# Side-chain swaps in a minibinder against a bacterial alpha/beta fold hydrolase

This site on a bacterial alpha/beta fold hydrolase posed a problem of mixed chemistry. Its helices and loops presented aromatic rings, methionines, leucines and prolines alongside acids and arginines. A binder had to cover the oily surface without stranding charged groups away from water.

Target sequence: MAEDVVRLMDHLGVARAHVVGYSLGGMIAMRVLTDHPDRVLSGTLAGMGLFREGSPLQEFWGRIPARPGGRTAAACMRAVGALAVTEDAVRAIRAPVEVIVGDRDPVRRLYVTPLAVVRPDWRIVELEDAGHLNAIMKPAFRSEIRGWLDRQAGDRPRSP

Starting binder sequence: GRRDDDDDEEEREAIEFLIFVLERFREFAEEREGDEDVNDRIIFILELLAQFALFRGARDVAIMIASDLEDNGGDGSRALREILARLRRRLRRQ

Structure prediction before any mutation:
Amino acid sequence: MAEDVVRLMDHLGVARAHVVGYSLGGMIAMRVLTDHPDRVLSGTLAGMGLFREGSPLQEFWGRIPARPGGRTAAACMRAVGALAVTEDAVRAIRAPVEVIVGDRDPVRRLYVTPLAVVRPDWRIVELEDAGHLNAIMKPAFRSEIRGWLDRQAGDRPRSP
Amino acid sequence: GRRDDDDDEEEREAIEFLIFVLERFREFAEEREGDEDVNDRIIFILELLAQFALFRGARDVAIMIASDLEDNGGDGSRALREILARLRRRLRRQ
């Protein structure tokens, strides 16, 4: 999954990009940050945090047997387990990263709190009155990401 | 042949996969009944599977999962049970 992001960037002729991901996309964004640090300008991890190697969710996906006749669905869900990262890989990330999570989203306790232990330097933005499925519809979600990306672009030299 | 035979088969396979995964996750959660995080994990897996259904073009299934999660007010075990029942009914209609 993370390799497909890099392949798309190569196809488009983009050497480095800001990566923004929500939920499953946040797991993918984390893998891009860890596996392809030279291709990333900044990261936004939204609706997800530290999906760690050895976590119960990874263990669960490891238990799912191959289904005879199951085609694309089984491959996709089994690939979710492969998105897990080590704490050391997360500690090694040098790009600027912000984290966004709804205040009623179970991800906050399951994945963001442990991430804050590993990377206390990363800013965590909690969206008011937001769960996992409706956070992306909040005006604050879009405005926070836009403001972040504007601040990252403002750190670059500009030609007048 | 109908032009939407592949779409119907794809949706049927997605529903069958969701049922299979959720039955296995119910077993996994029962093994961890004393875990303080188990309810949040059930809710999260249901949210991931709703996104999976949407990715597969099974929009009505994704909406059904999201609606049942909201209706159950944060009770993951109840939501899981009801969603499984609805998925099984939908599979029979196909």

Every structure and outcome here was computed, and none was tested by experiment. The 94-residue binder met the target through its first two helices. Each candidate was built on the best design so far, the incumbent, and compared with it.

## R32N

Computed against the incumbent, R32N came out flat for binding and was not kept. In helix 1, binder R32 had formed a salt bridge with target E59 while lying near the like charge of target R63. The asparagine made no lasting contact. Losing an attraction and a repulsion together may have roughly cancelled out.

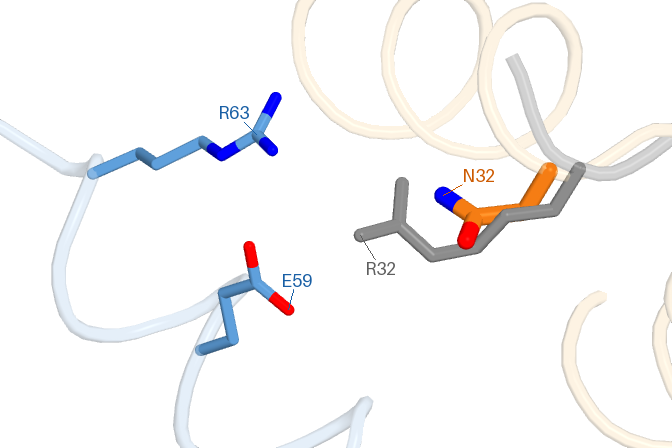
The R32N swap near target E59 and R63, with the old side chain in gray, the new one in orange and target residues in blue. The close-ups each come from a single predicted structure, whose polar contacts are dashed; the text goes by what most predictions agree on, which may be fewer bonds.

## D40S

My guess from the prediction was that D40S weakened binding, and it was dropped. In helix 2, binder D40 had rested against target P106 and L110 and formed a salt bridge with target R109. Serine kept L110 and hydrogen-bonded to R109 but lost P106. A short, neutral hydroxyl was probably a poor substitute for a carboxylate facing arginine.

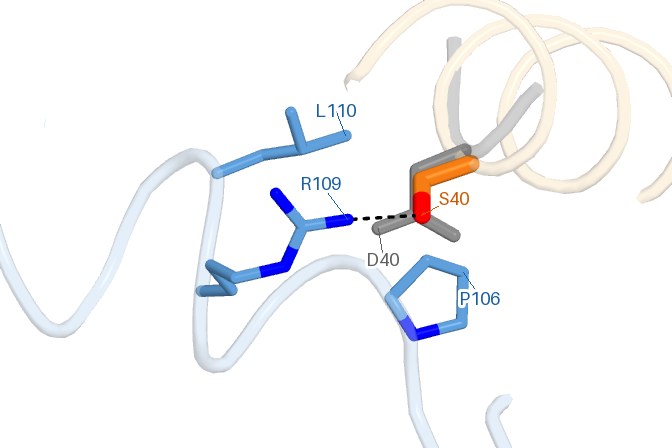
The D40S swap with target P106, R109 and L110.

## E9A, F28M and E47M

For predicted binding, E9A, F28M and E47M together were harmful, so the incumbent stayed. Binder position 9 had no stable contact either way. Methionine at 28 kept the phenylalanine's contacts with target E59, F60 and R63 but lost P56. Methionine at 47 still met target H132 and L133, added P106, and removed a negative charge near D105. Either methionine could have carried the cost.

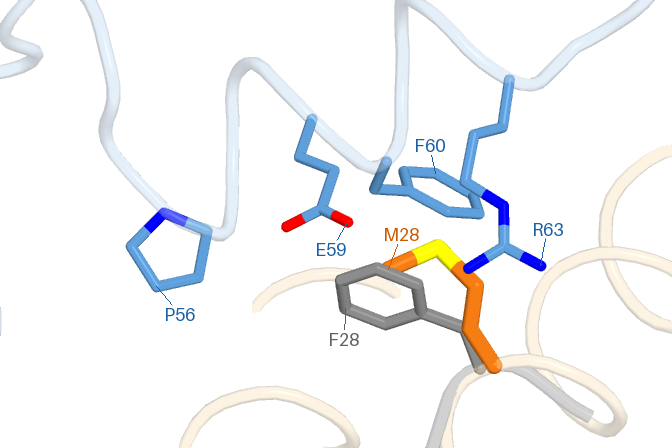
The F28M swap with target P56, E59, F60 and R63.

## F17Y, V21T and F44S

The computed comparison of F17Y, V21T and F44S with the incumbent was negative for binding, and none was kept. Tyrosine at binder position 17 retained target A73 and M77, added I64, R67 and A74, and hydrogen-bonded to the P65 backbone. Threonine at 21 only grazed target F60, which valine had pressed against. Serine at 44 gave up the ring's seat among target M27, L57, V107, Y111 and H132. Lost nonpolar packing plausibly outweighed the tyrosine's gains, though no swap was isolated.

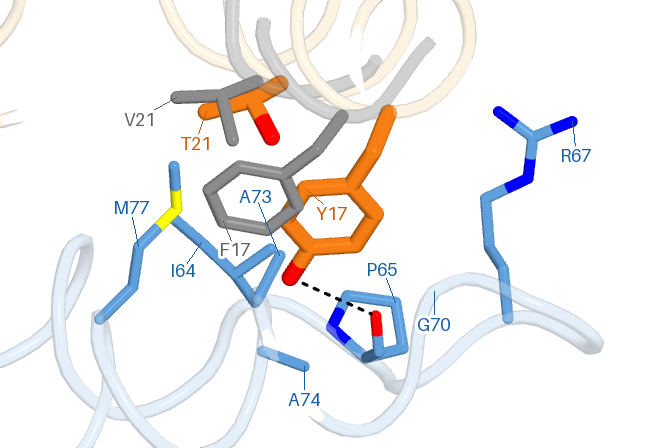
The F17Y and V21T swaps with target I64, P65, R67, A73, A74 and M77.

## R24F, E47L and F55A

I expected from the model that R24F, E47L and F55A would weaken binding greatly, and they were discarded. Binder R24 had lain against target F60 and I64, and binder E47 against target H132 and L133, while binder F55 had no persistent partner. The candidate could not be placed reliably on the target, leaving no new contacts to interpret.

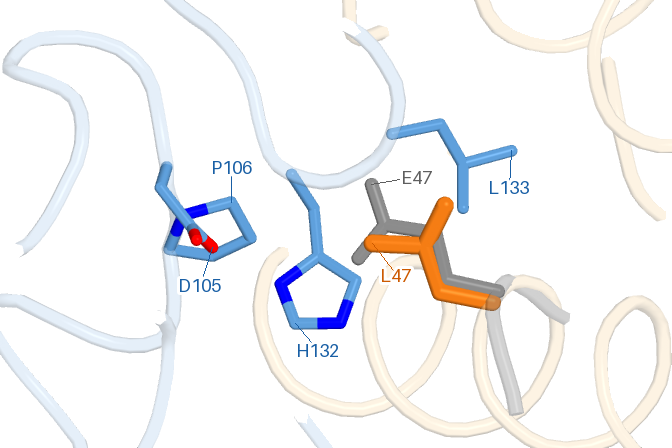
The E47L swap with target D105, P106, H132 and L133.

## D40Y

For modelled binding, D40Y was very harmful and was rejected. The tyrosine touched only target P106, losing L110 and the salt bridge to R109. Elsewhere, binder I45 left target W61 and binder Q51 lost its hydrogen bond to target H132, suggesting that the bulky ring had displaced helix 2. With serine also falling short, aspartate's combination of charge and small size appeared to matter.

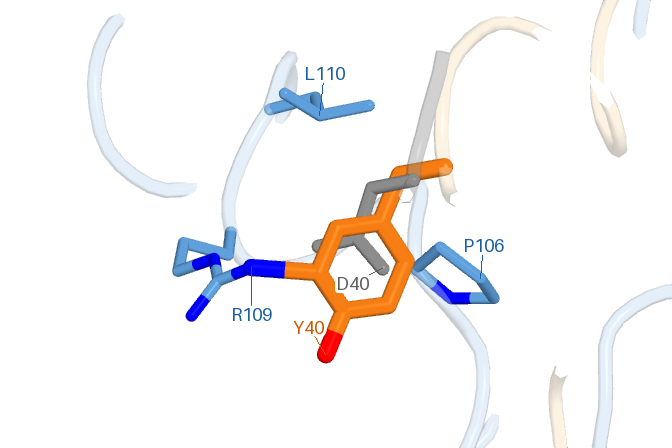
The D40Y swap with target P106, R109 and L110.

## L48F

Computed against the incumbent, L48F was positive for binding and became the new incumbent. In helix 2, binder L48 had only brushed target S23 and L57. Phenylalanine reached target L24 and W61, and binder Q51 gained contact with target L133. The larger ring probably filled nonpolar space that leucine had left open, with the tryptophan offering an aromatic partner.

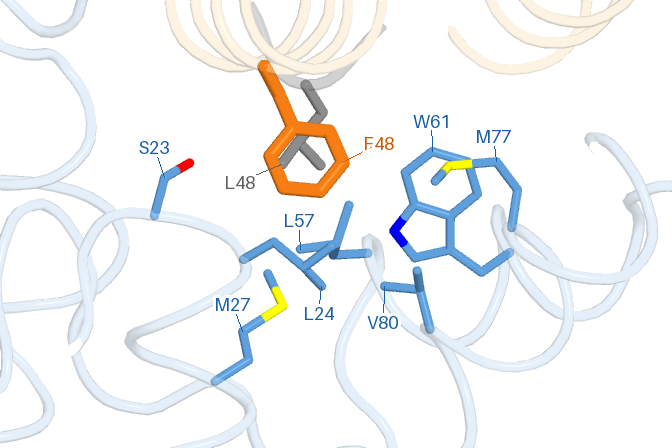
The L48F swap with target S23, L24, M27, L57 and W61.

## E16F, F20I and R41H

My reading of the prediction was that E16F, F20I and R41H weakened binding sharply, so the incumbent stood. Binder E16 had skimmed target R71, and its replacement found no regular partner. Isoleucine at 20 still met target P65. Histidine at 41 kept target L110 but lost P56, which arginine had reached. Binder F17 also traded target A73 for I64. These modest shifts did not single out a cause.

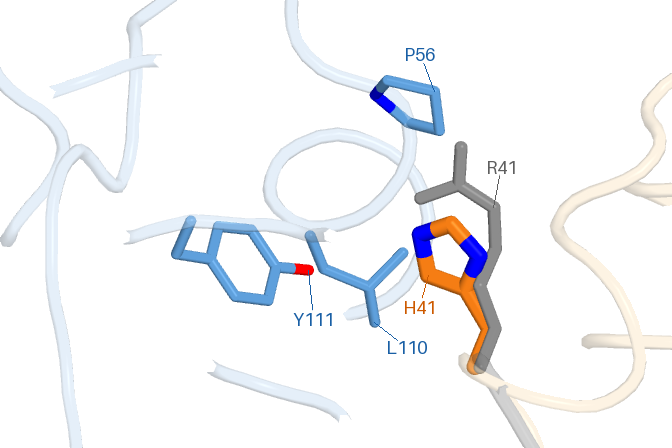
The R41H swap with target P56, L110 and Y111.

## E47D

For predicted binding, E47D was severely harmful and was set aside. Binder E47 had lain against target H132 and L133, close to the like charge of D105. With aspartate, the model found no trustworthy arrangement of the complex. Keeping the charge was evidently insufficient, and the glutamate's extra methylene may have been needed to position it.

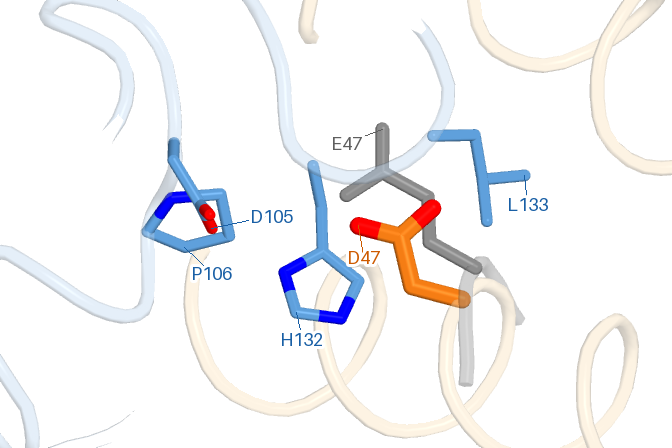
The E47D swap with target D105, P106, H132 and L133.

## F20G

Relative to the incumbent, the computed outcome of F20G was strongly negative for binding, and F20 stayed. That binder ring had covered target P65 in a loop, whereas glycine made only glancing contact with target R67. Glycine removed packing surface and may also have loosened helix 1. Isoleucine had appeared in another poor candidate despite retaining P65, consistent with a preference for a broad ring.

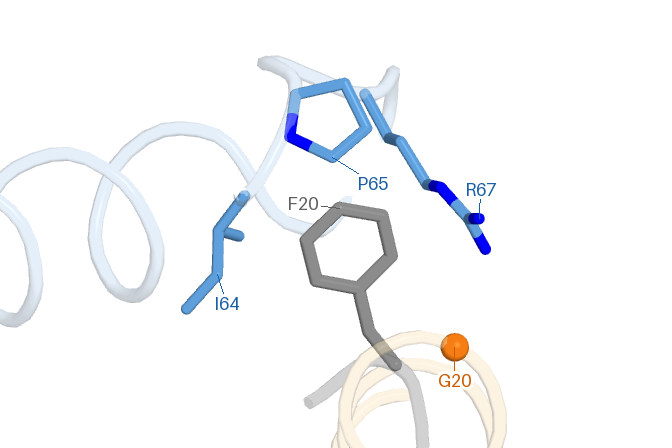
The F20G swap with target I64, P65 and R67.

## F44V

My guess from the model was that F44V weakened binding, and it was not adopted. In the incumbent, binder F44 sat among target M48, L57, V107 and Y111. Valine kept only Y111 and picked up P106. Together with the earlier serine, this suggested that the hollow needed a large side chain, and that being nonpolar was not enough.

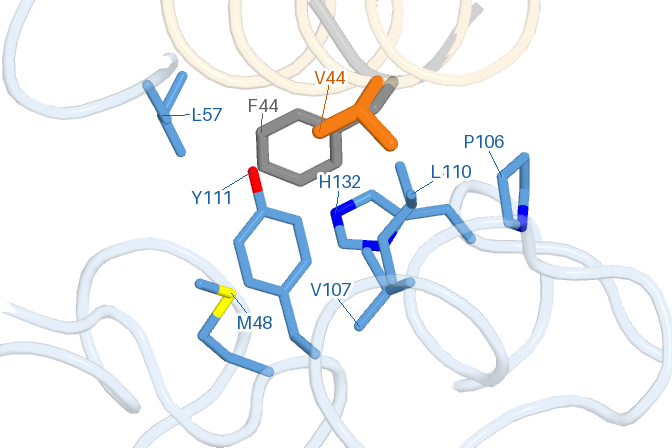
The F44V swap with target M48, L57, P106, V107 and Y111.

## F25H

For computed binding, F25H was highly detrimental and was dropped. Both rings at this helix 1 position touched target F60, and the only contact lost was between binder R24 and target I64. The contacts hardly explained so large a change, although the more polar histidine may have been costly to bury against a phenyl ring.

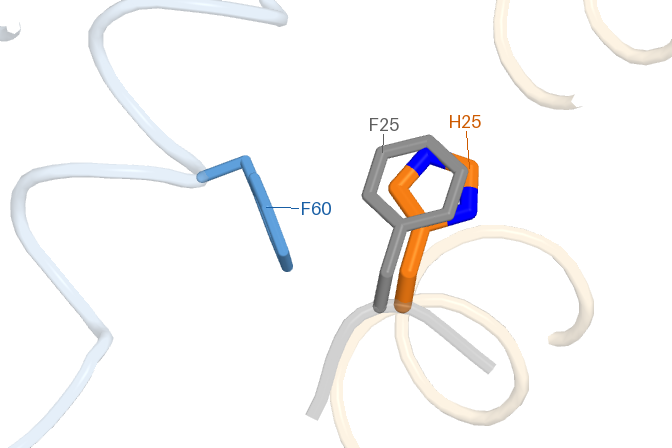
The F25H swap with target F60.

## F17V, E47L and F48I

Computed against the incumbent, F17V, E47L and F48I were strongly negative for binding, and all were discarded. Valine at binder position 17 kept target A73 but lost A74 and M77. Leucine at 47 held target H132 but lost L133. Isoleucine at 48 left target L24 and W61 and merely grazed S23 and M27. Every swap gave up packing, so the blame could not be assigned.

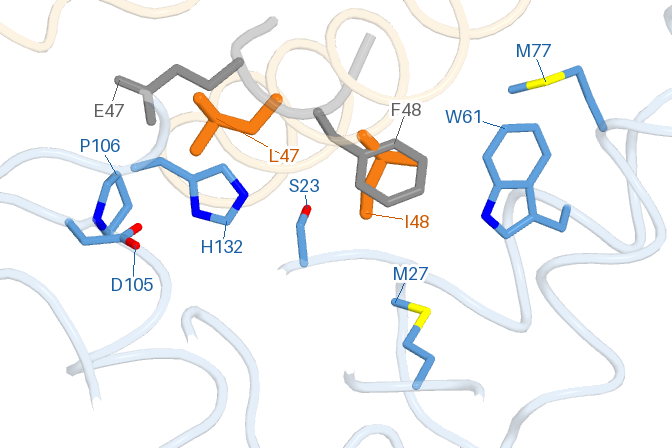
The F48I and E47L swaps with target S23, M27, W61, D105 and H132.

## E47L

I expected from the model that E47L alone would weaken binding greatly, and the glutamate stayed. Leucine kept target H132 and L133 and removed the apparent repulsion with D105. However, binder D37 lost its salt bridge to target R109, and binder Q51 lost target L133. Local contacts did not explain the result well. Every candidate with methionine, leucine or aspartate here had fared worse, suggesting that glutamate's length and polar tip both counted. This swap could also have accounted for much of the decline in the combinations containing it.

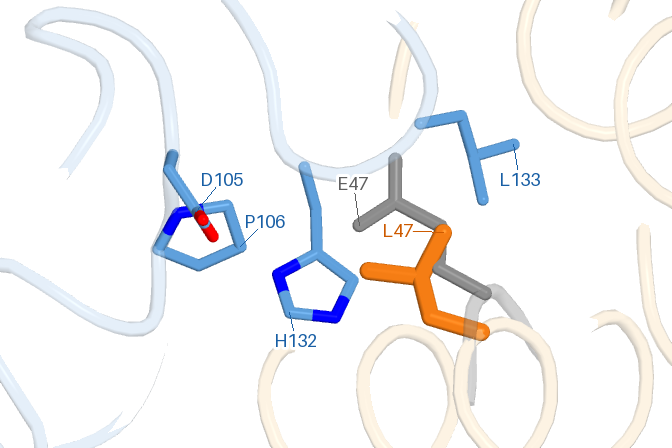
The E47L swap with target D105, P106, H132 and L133.

## D37L, R41Q and Q51L

For predicted binding, D37L, R41Q and Q51L together were beneficial, and this candidate became the incumbent. All three lay in helix 2. Leucine at 37 replaced the salt bridge to target R109 with nonpolar contact and kept L110. Glutamine at 41 preserved the arginine's contacts with target P56 and L110. Leucine at 51 kept target L133 but gave up Y22 and the hydrogen bonds to H132. Binder F44 also gained target P106 and L110. Burying fewer charged and polar groups may have helped, but the credit belonged to the set.

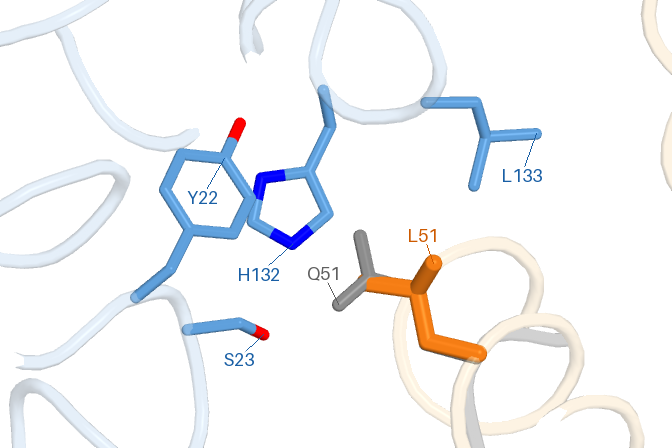
The Q51L swap with target Y22, S23, H132 and L133.

## R24N

In the computed comparison with the incumbent, R24N was flat for binding and was not kept. Binder R24 had stretched along target F60 and I64, whereas asparagine only skimmed F60 and P65. Binder F44 gained target M48. The arginine's packing seemed dispensable, which made its lost I64 contact in several earlier candidates an unlikely explanation for their decline.

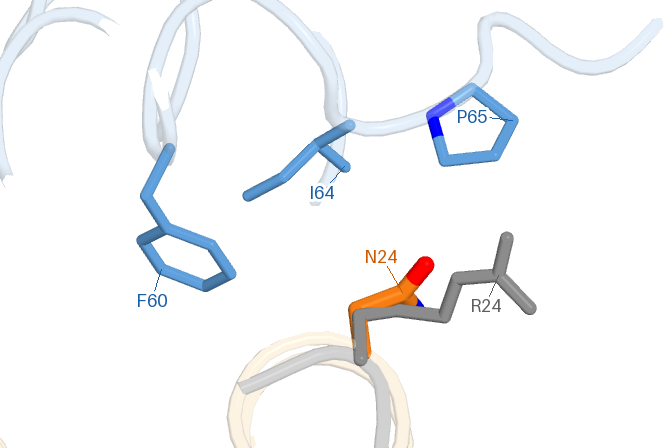
The R24N swap with target F60, I64 and P65.

## The resulting design

The best design overall carried L48F together with D37L, R41Q and Q51L. Its predicted binding was far better than that of the start, and its interface was modelled with confidence.

Final binder sequence: GRRDDDDDEEEREAIEFLIFVLERFREFAEEREGDELVNDQIIFILEFLALFALFRGARDVAIMIASDLEDNGGDGSRALREILARLRRRLRRQ

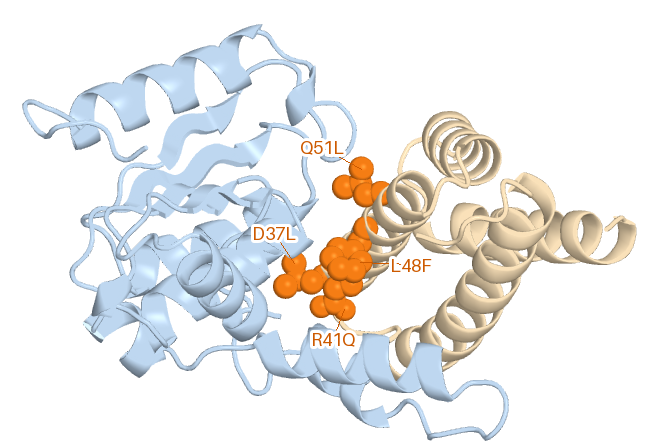
The final complex, with the target in pale blue, the binder in pale orange and side chains that differ from the start as orange spheres.

## What this target wanted from a binder

The predictions favored large nonpolar rings at the heart of the interface. In helix 2, binder F44 filled the hollow by target L57, V107 and Y111, and binder F48 met target L24, M27 and W61. In helix 1, they favored binder F20 beside the target's P65–R67 loop and binder F25 against target F60. Binder F17 and F28 also covered target surface, but were never changed alone.

Two binder acids were favored as well: D40, paired with target R109, and E47, against target H132 and L133 despite the nearby D105. Leucines at binder positions 37 and 51 with glutamine at 41 were favored as a group, while positions 24 and 32 each tolerated asparagine.

The predictions argued against shrinking the rings at 20, 44 or 48, putting histidine at 25, replacing D40 with something neutral or bulky, and shortening E47 or making it nonpolar. Neither a salt bridge nor a nearby like charge was, by itself, a dependable guide to what a residue was worth.